A nanobody against a universal stress protein, change by change

A phenylalanine sits on a strand of our target, a universal stress protein from Nitrososphaerota, offering its ring to a binder. Helices and loops complete the site with a mix of oily and charged side chains.

Target sequence: MLIKFSLVITLIYFLSINYRYYIMEKIKTILVPMDGSKNSFKALTKAIFLAKKCNSSITALFVLHTAFDNPNMIYIPQTQNELKKVEKFLATAKTQVTKNSIKFKKEIVFGHEAKEIIDFAQKGKFDLIVIGARGRGTIKQMLLGSVSNTIVHSSQVPVLVIK

Starting nanobody: EVQLVESGGGLVQPGGSLRLSCTASGMIGKILAMGWYRQAPGNQRELAATILSLGSTKYADSVKGRFTISRDKNTVYLQMNSLKPEDTAVYYCHLLTLSESFDLYNYWGQGTQVTVSS

In silico complex, binder last:
Amino acid sequence: MLIKFSLVITLIYFLSINYRYYIMEKIKTILVPMDGSKNSFKALTKAIFLAKKCNSSITALFVLHTAFDNPNMIYIPQTQNELKKVEKFLATAKTQVTKNSIKFKKEIVFGHEAKEIIDFAQKGKFDLIVIGARGRGTIKQMLLGSVSNTIVHSSQVPVLVIK
Amino acid sequence: EVQLVESGGGLVQPGGSLRLSCTASGMIGKILAMGWYRQAPGNQRELAATILSLGSTKYADSVKGRFTISRDKNTVYLQMNSLKPEDTAVYYCHLLTLSESFDLYNYWGQGTQVTVSS
Repeated sequence: MLIKFSLVITLIYFLSINYRYYIMEKIKTILVPMDGSKNSFKALTKAIFLAKKCNSSITALFVLHTAFDNPNMIYIPQTQNELKKVEKFLATAKTQVTKNSIKFKKEIVFGHEAKEIIDFAQKGKFDLIVIGARGRGTIKQMLLGSVSNTIVHSSQVPVLVIK
Repeated sequence: EVQLVESGGGLVQPGGSLRLSCTASGMIGKILAMGWYRQAPGNQRELAATILSLGSTKYADSVKGRFTISRDKNTVYLQMNSLKPEDTAVYYCHLLTLSESFDLYNYWGQGTQVTVSS
């Protein structure tokens, strides 16, 4: 009985240590879709924590979702103003990530939010998507916003949802 | 200076096919989208098809299943099959770019006429 108990404790400890090294090895690139909301910055904070543990890089992705479906919106001041706001919050994200000695990239793509996030993560061979549970305009009664729900359901890349 | 050079328009019978091409040249920033808008006489310019920087495509409902957009570097192609008289329009190449200073730019071709008539 004592020999078996000691072996079990030793094996559990050994497996726990090896599992931690294995996880750290596999998460090298983290994608953080951001919309500038408080929830997207919560997701960034958790991504920074994981990146420090796993020695990962972080890419912040903004999806510009306006105007390409509208034939009359060729030069849109609202879109330009929105993009200047995006520039500001991405600069804040860069500062937070780089002060933790983590490699940072920013990316902007045009399209449908969930689809472009899924495609970007897969084509870029990202190891993890870290995303807020809700974004701008999400009803507080919902557990997941429409973008986060779609990503969780359809992504082949692992997804961590931050509530 | 950014230039868009279009080709491939013309006159075709109903049910026929045409292939449009457009090449972007000059000091191009980050390409966000390339595509085709069309304008029939008396109508507003409308989206026909666009391809995004990651390869995702968007089509007008009226052309879905008949038109196929593709891109190779700075050149966008529109394969137009099963053409109908309703497709008669001037087709404008469109390029959406993002500068390093986060400015959006829209560029338009001069337009190429597509006419579908019996």

Numbering runs sequentially along each chain, with no antibody scheme, making that phenylalanine F110. All structures and outcomes here are computed, and none has been checked by experiment. Each candidate changes the template, our name for the best nanobody so far.

Candidate 1. G55F adds a ring in the binder's CDR2 loop, where glycine only grazes target K123. The result likely ranks alongside the template as a binder. F55 lies against target F120 and K123 and hydrogen-bonds to the latter through its backbone. These contacts bring no evident benefit, and glycine stays.

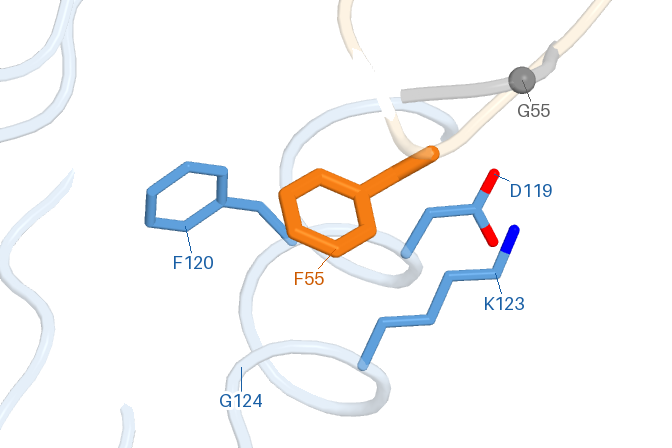
G55F near target F120 and K123, with the old residue gray, the new one orange and target residues blue. The close-ups each come from a single predicted structure, whose polar contacts are dashed; the description keeps to bonds found in a majority of the models.

Candidate 2. L96W enlarges a CDR3 leucine that rests on target F110. This is a predicted gain for binding, and it becomes the template. Tryptophan keeps F110 and reaches target M73 and I76, while binder L32 and A33 also settle onto F110. The broad ring probably covers oily surface that leucine cannot span.

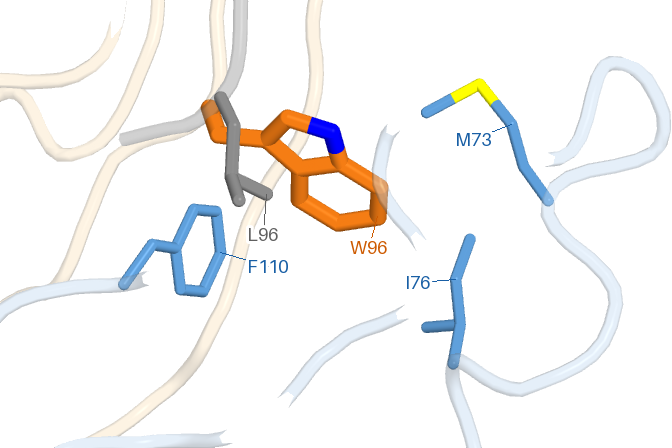
L96W with target M73, I76 and F110.

Candidate 3. D103N neutralizes a CDR3 aspartate that hydrogen-bonds to target Q80 and forms a salt bridge with K84. The modelled grip neither tightens nor loosens, so aspartate remains. Asparagine keeps the hydrogen bond without the bridge, suggesting that this charge pair adds little.

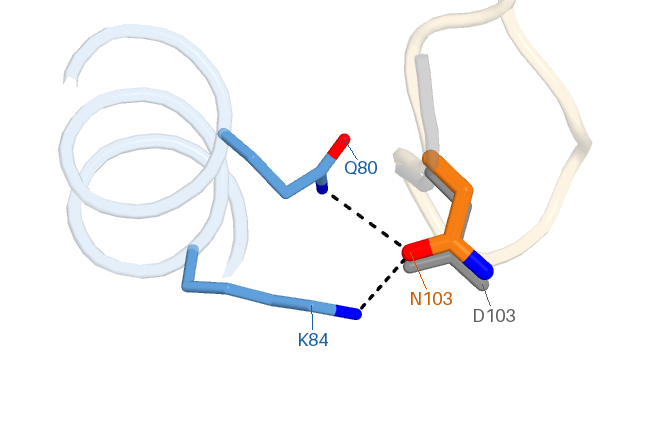
D103N with target Q80 and K84.

Candidate 4. A33M lengthens a CDR1 alanine touching target F110. Basically, this pushes predicted binding downward. Methionine adds target I74, but binder T50 and L52 leave target F68, and binder K30 loses its hydrogen bond to target I108. The extra bulk may displace its neighbours.

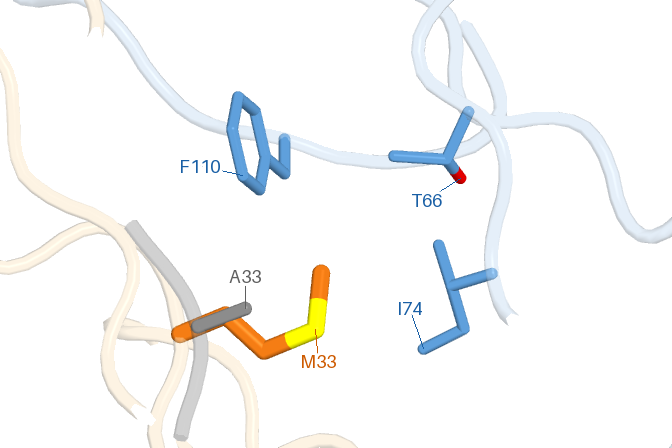
A33M with target T66, I74 and F110.

Candidate 5. E100K and L104Q both alter CDR3. E100 only brushes target E87, whereas L104 nestles against target T79, L83 and F110. The interface is likely far worse than the template's. K100 finds no steady partner, and Q104 keeps L83 and a backbone bond to target Q80 but loses T79 and F110. A polar amide may suit this oily spot poorly, though the charge reversal could also contribute.

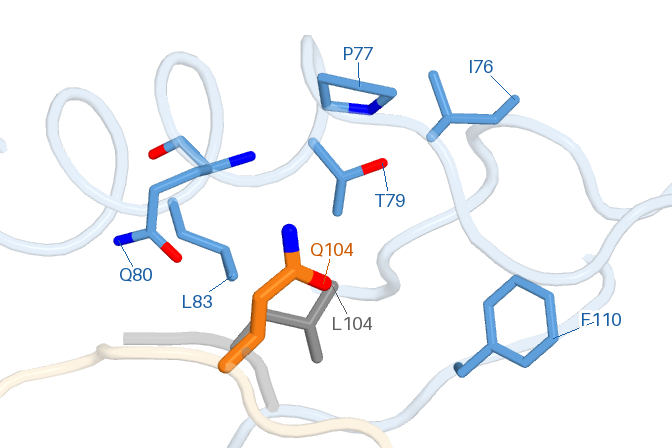
L104Q with target T79, Q80, L83 and F110.

Candidate 6. L54Y replaces a CDR2 leucine lying on target V109 and F120, and W96Y replaces the tryptophan on target M73, I76 and F110. The model suggests that affinity ends up far lower than before. Y54 keeps its contacts and adds a hydrogen bond to target E107, while Y96 loses M73 and binder K58 loses its salt bridge to target D69. The smaller ring at 96 is a plausible cause, but the pairing leaves that open.

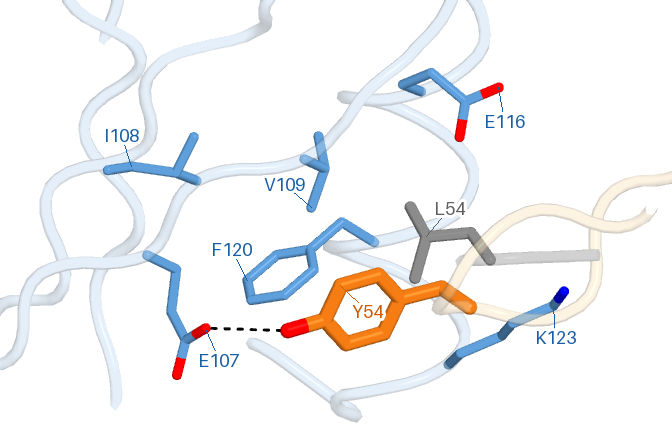
L54Y with target E107, V109, F120 and K123.

Candidate 7. L52Y and S56D change CDR2, where leucine touches target F68 and F110 and serine hydrogen-bonds to target K115 and E116. With both, the binder likely ranks far below the template. Y52 trades F68 for target T66 and D69, and D56 pairs with K115 but sits near the negative E116. Crowding, repulsion or both may be responsible.

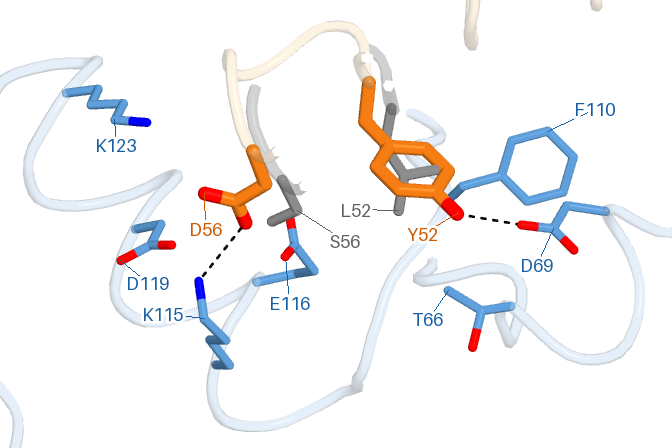
L52Y and S56D with target T66, D69, F110, K115 and E116.

Candidate 8. S53M and L54D replace a CDR2 serine that skims target V109 and the leucine covering V109 and F120. Together they are a large predicted loss for binding. The model cannot place this nanobody with confidence, so there are no contacts to interpret. Putting a charge against an oily patch is one possible cost.

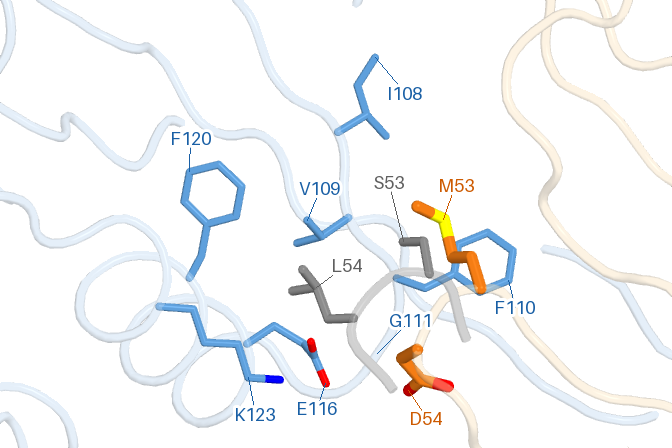
S53M and L54D with target V109, F120 and K123.

Candidate 9. L32V shortens a CDR1 leucine on target F110, and N106H replaces a CDR3 asparagine that hardly reaches target I76. The computed grip loosens sharply. V32 still meets F110 and H106 has no steady partner, while binder A33 leaves F110 and binder K30 loses its bond to target I108. CDR1 may sit less snugly, though neither change is tested alone.

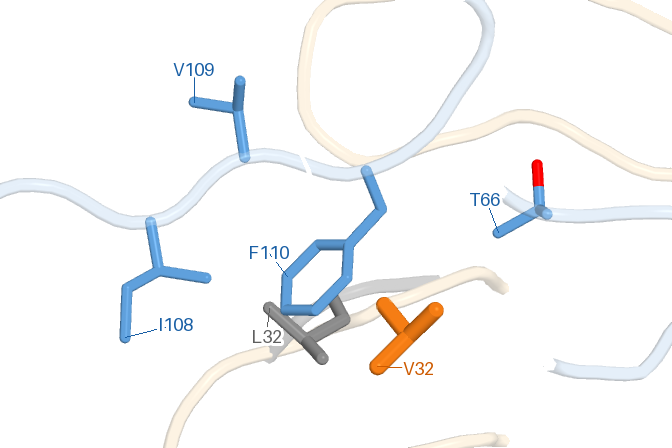
L32V with target I108, V109 and F110.

Candidate 10. K30E reverses the charge of a CDR1 lysine that forms a salt bridge with target E107 and hydrogen-bonds to the backbone of I108. This pushes predicted binding steeply downward. No reliable pose emerges, but glutamate would presumably repel E107 and cannot donate lysine's hydrogen bond.

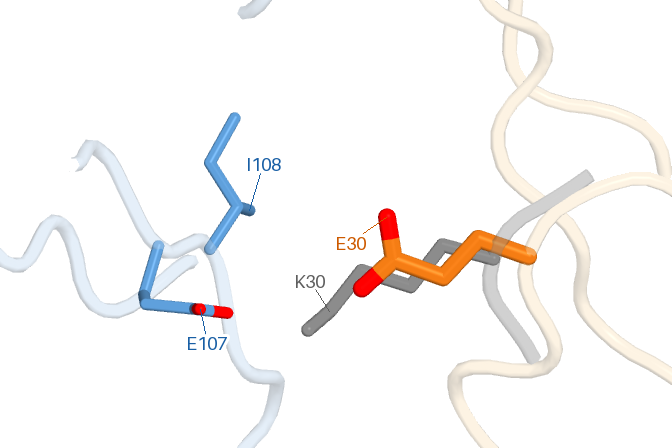
K30E with target E107 and I108.

Candidate 11. S101R and N106I replace a CDR3 serine whose backbone bonds to target K84 and the asparagine at the fringe of target I76. The interface is likely about equal to the template's, and neither change is kept. R101 preserves the backbone bond and I106 meets target M73 and I76, while binder D103 loses its bond to target Q80. Gains and losses may cancel.

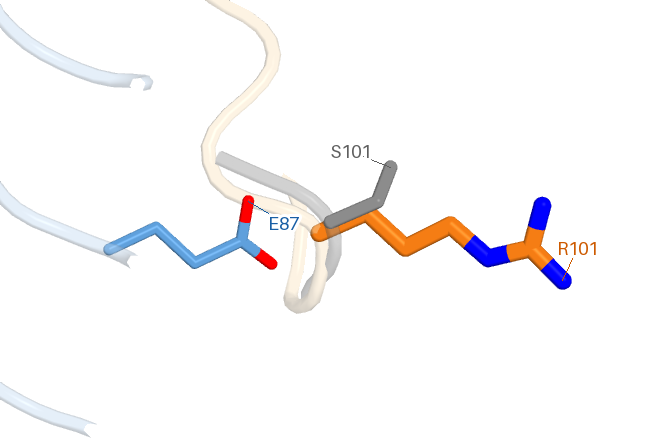
S101R with target E87.

Candidate 12. L52F puts a ring in place of the CDR2 leucine touching target F68 and F110. The model suggests that this leaves affinity lower than before. Phenylalanine keeps both partners, but binder S56 loses target K115 and binder K58 no longer rests against target D69. The larger side chain probably nudges the rest of the loop.

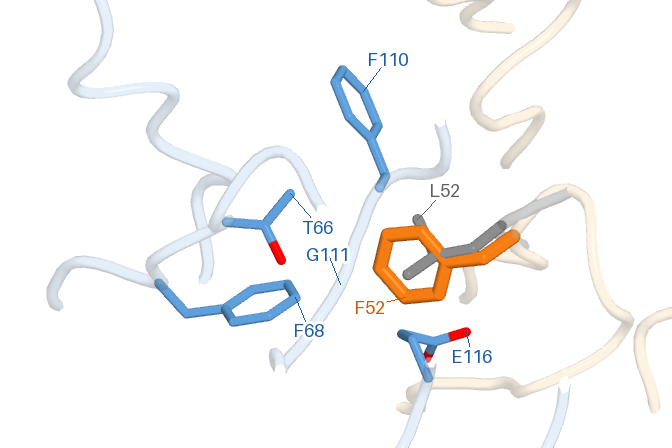
L52F with target F68 and F110.

Candidate 13. L104I moves a branch on the CDR3 side chain that contacts target T79, L83 and F110. With it, the binder likely ranks below the template. Isoleucine keeps L83 and the backbone bond to target Q80 but, like glutamine, misses T79 and F110. Shape seems to matter here as well as oiliness.

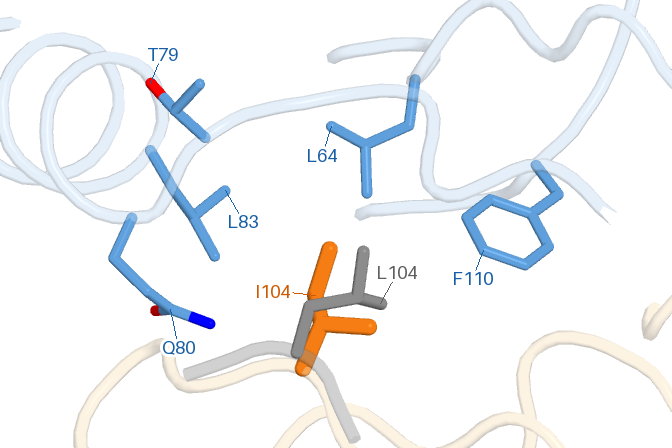
L104I with target T79, Q80, L83 and F110.

Candidate 14. L52G removes the CDR2 side chain on target F68 and F110, and T57N replaces a threonine with no steady contact. The pair is a predicted gain for binding and joins W96 in the template. Both new residues scarcely touch the target, but the pose shifts: binder S53 meets target V109, and framework Y37 and L47 reach target I74 and P71. Glycine may let the loop settle closer, although N57 could share the credit.

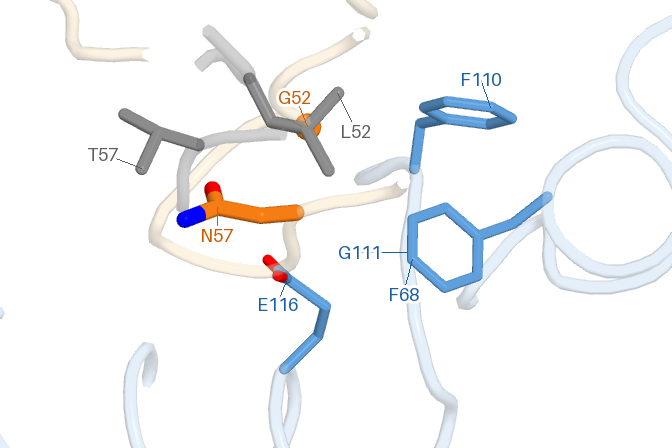
L52G and T57N with target F68, F110, G111 and E116.

Candidate 15. L98G strips away a CDR3 side chain resting on target I108. The modelled grip loosens greatly. Glycine makes no steady contact, and binder S53 loses its hydrogen bonds to the backbone of target F110. Lost packing and a floppier loop are both plausible reasons.

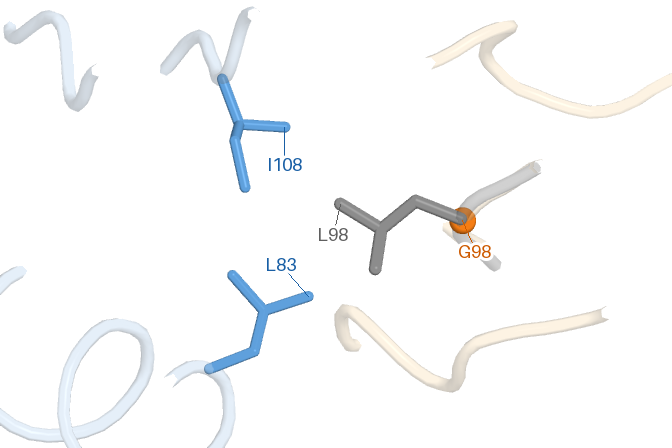
L98G with target L83 and I108.

Candidate 16. W96F shrinks the CDR3 ring that now spans target L64, A67, I74, T79 and F110. Basically, expected binding falls a long way. Phenylalanine misses A67 and T79, and binder Y37 leaves I74. As with leucine and perhaps tyrosine, a smaller side chain seems unable to fill tryptophan's space.

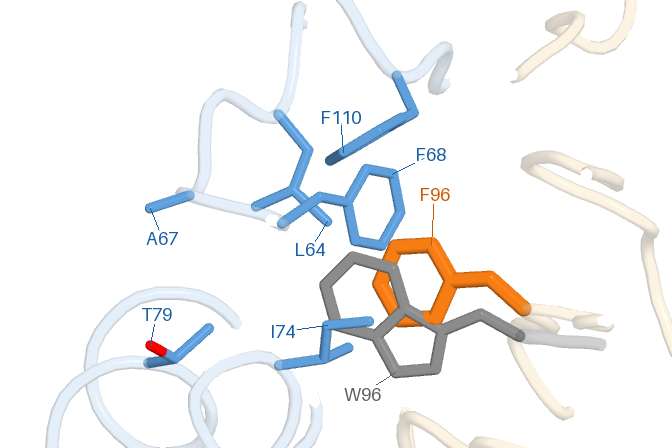
W96F with target L64, A67, I74, T79 and F110.

Candidate 17. S101T adds a methyl group to the CDR3 serine bonded to target K84. The interface is likely on a par with the template's, so serine stays. The bond survives, and because it comes from the backbone, the side chain probably matters little.

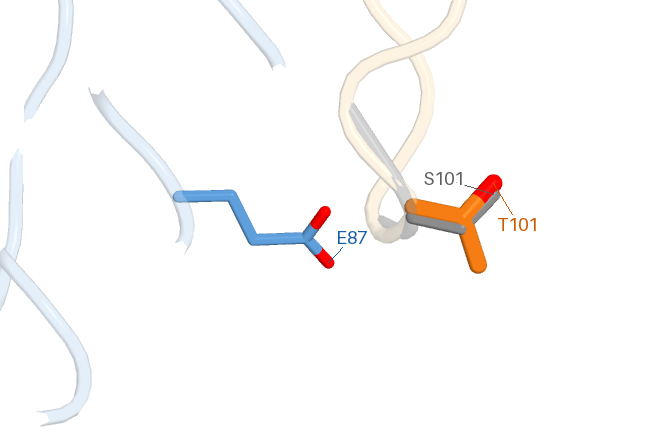
S101T with target E87.

Candidate 18. S56Y and N57Y put neighbouring rings into CDR2. S56 fits against target F68, G111 and E116 and hydrogen-bonds to H112 and E116, while N57 grazes F68. The model suggests much lower affinity than before. Y56 touches target F110 and G111 but loses those bonds, Y57 has no steady partner, and binder S53 lets go of the F110 backbone. Tyrosine is probably too large for serine's niche, though its effect is not isolated.

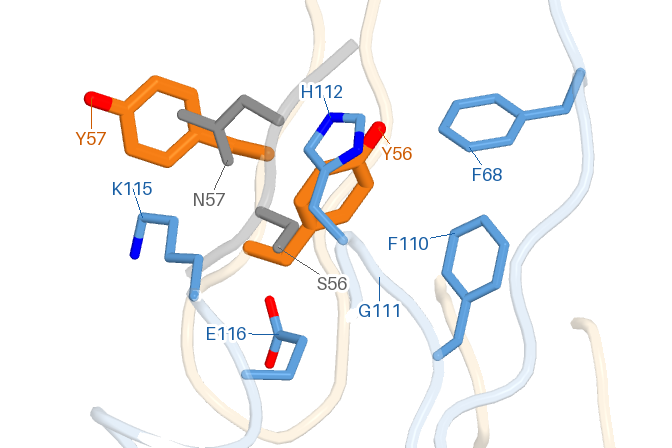
S56Y and N57Y with target F68, F110, G111, H112 and E116.

The best design overall is candidate 14, carrying L52G, T57N and L96W. It is predicted to bind far better than the starting nanobody, with a confidently modelled interface.

Final sequence: EVQLVESGGGLVQPGGSLRLSCTASGMIGKILAMGWYRQAPGNQRELAATIGSLGSNKYADSVKGRFTISRDKNTVYLQMNSLKPEDTAVYYCHLWTLSESFDLYNYWGQGTQVTVSS

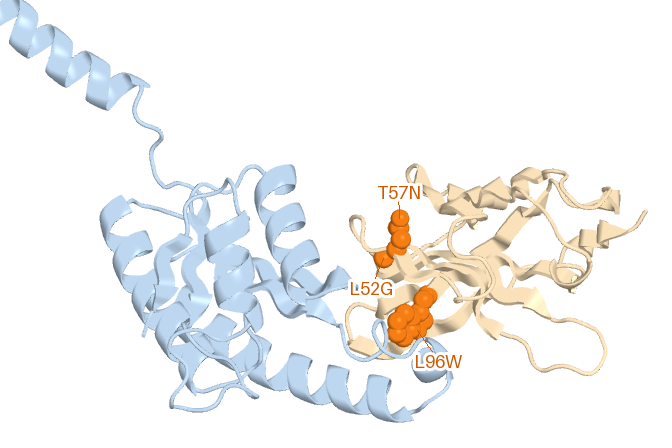
The final complex, with the target pale blue, the binder pale orange and side chains that differ from the start as orange spheres.

So what does this target want? The predictions favor well-fitted hydrophobic side chains in CDR3: tryptophan at 96 by target F110, leucine at 98 on target I108 and leucine at 104 against target T79 and L83. Binder F102 also lies across helix and strand, though it is never varied. In CDR1, they favor lysine at 30 opposite target E107 and a small alanine at 33.

In CDR2, where the evidence comes mostly from paired changes, they favor glycine at 52 together with asparagine at 57, hydrogen-bonding serines at 53 and 56, and leucine at 54 on target F120. Binder positions 55, 101 and 103 appear more forgiving. The predictions argue against negative charge at 30 and probably at 54 and 56, against extra bulk at 33, 52 and probably 56, and against trimming or reshaping the side chains at 96, 98 and 104.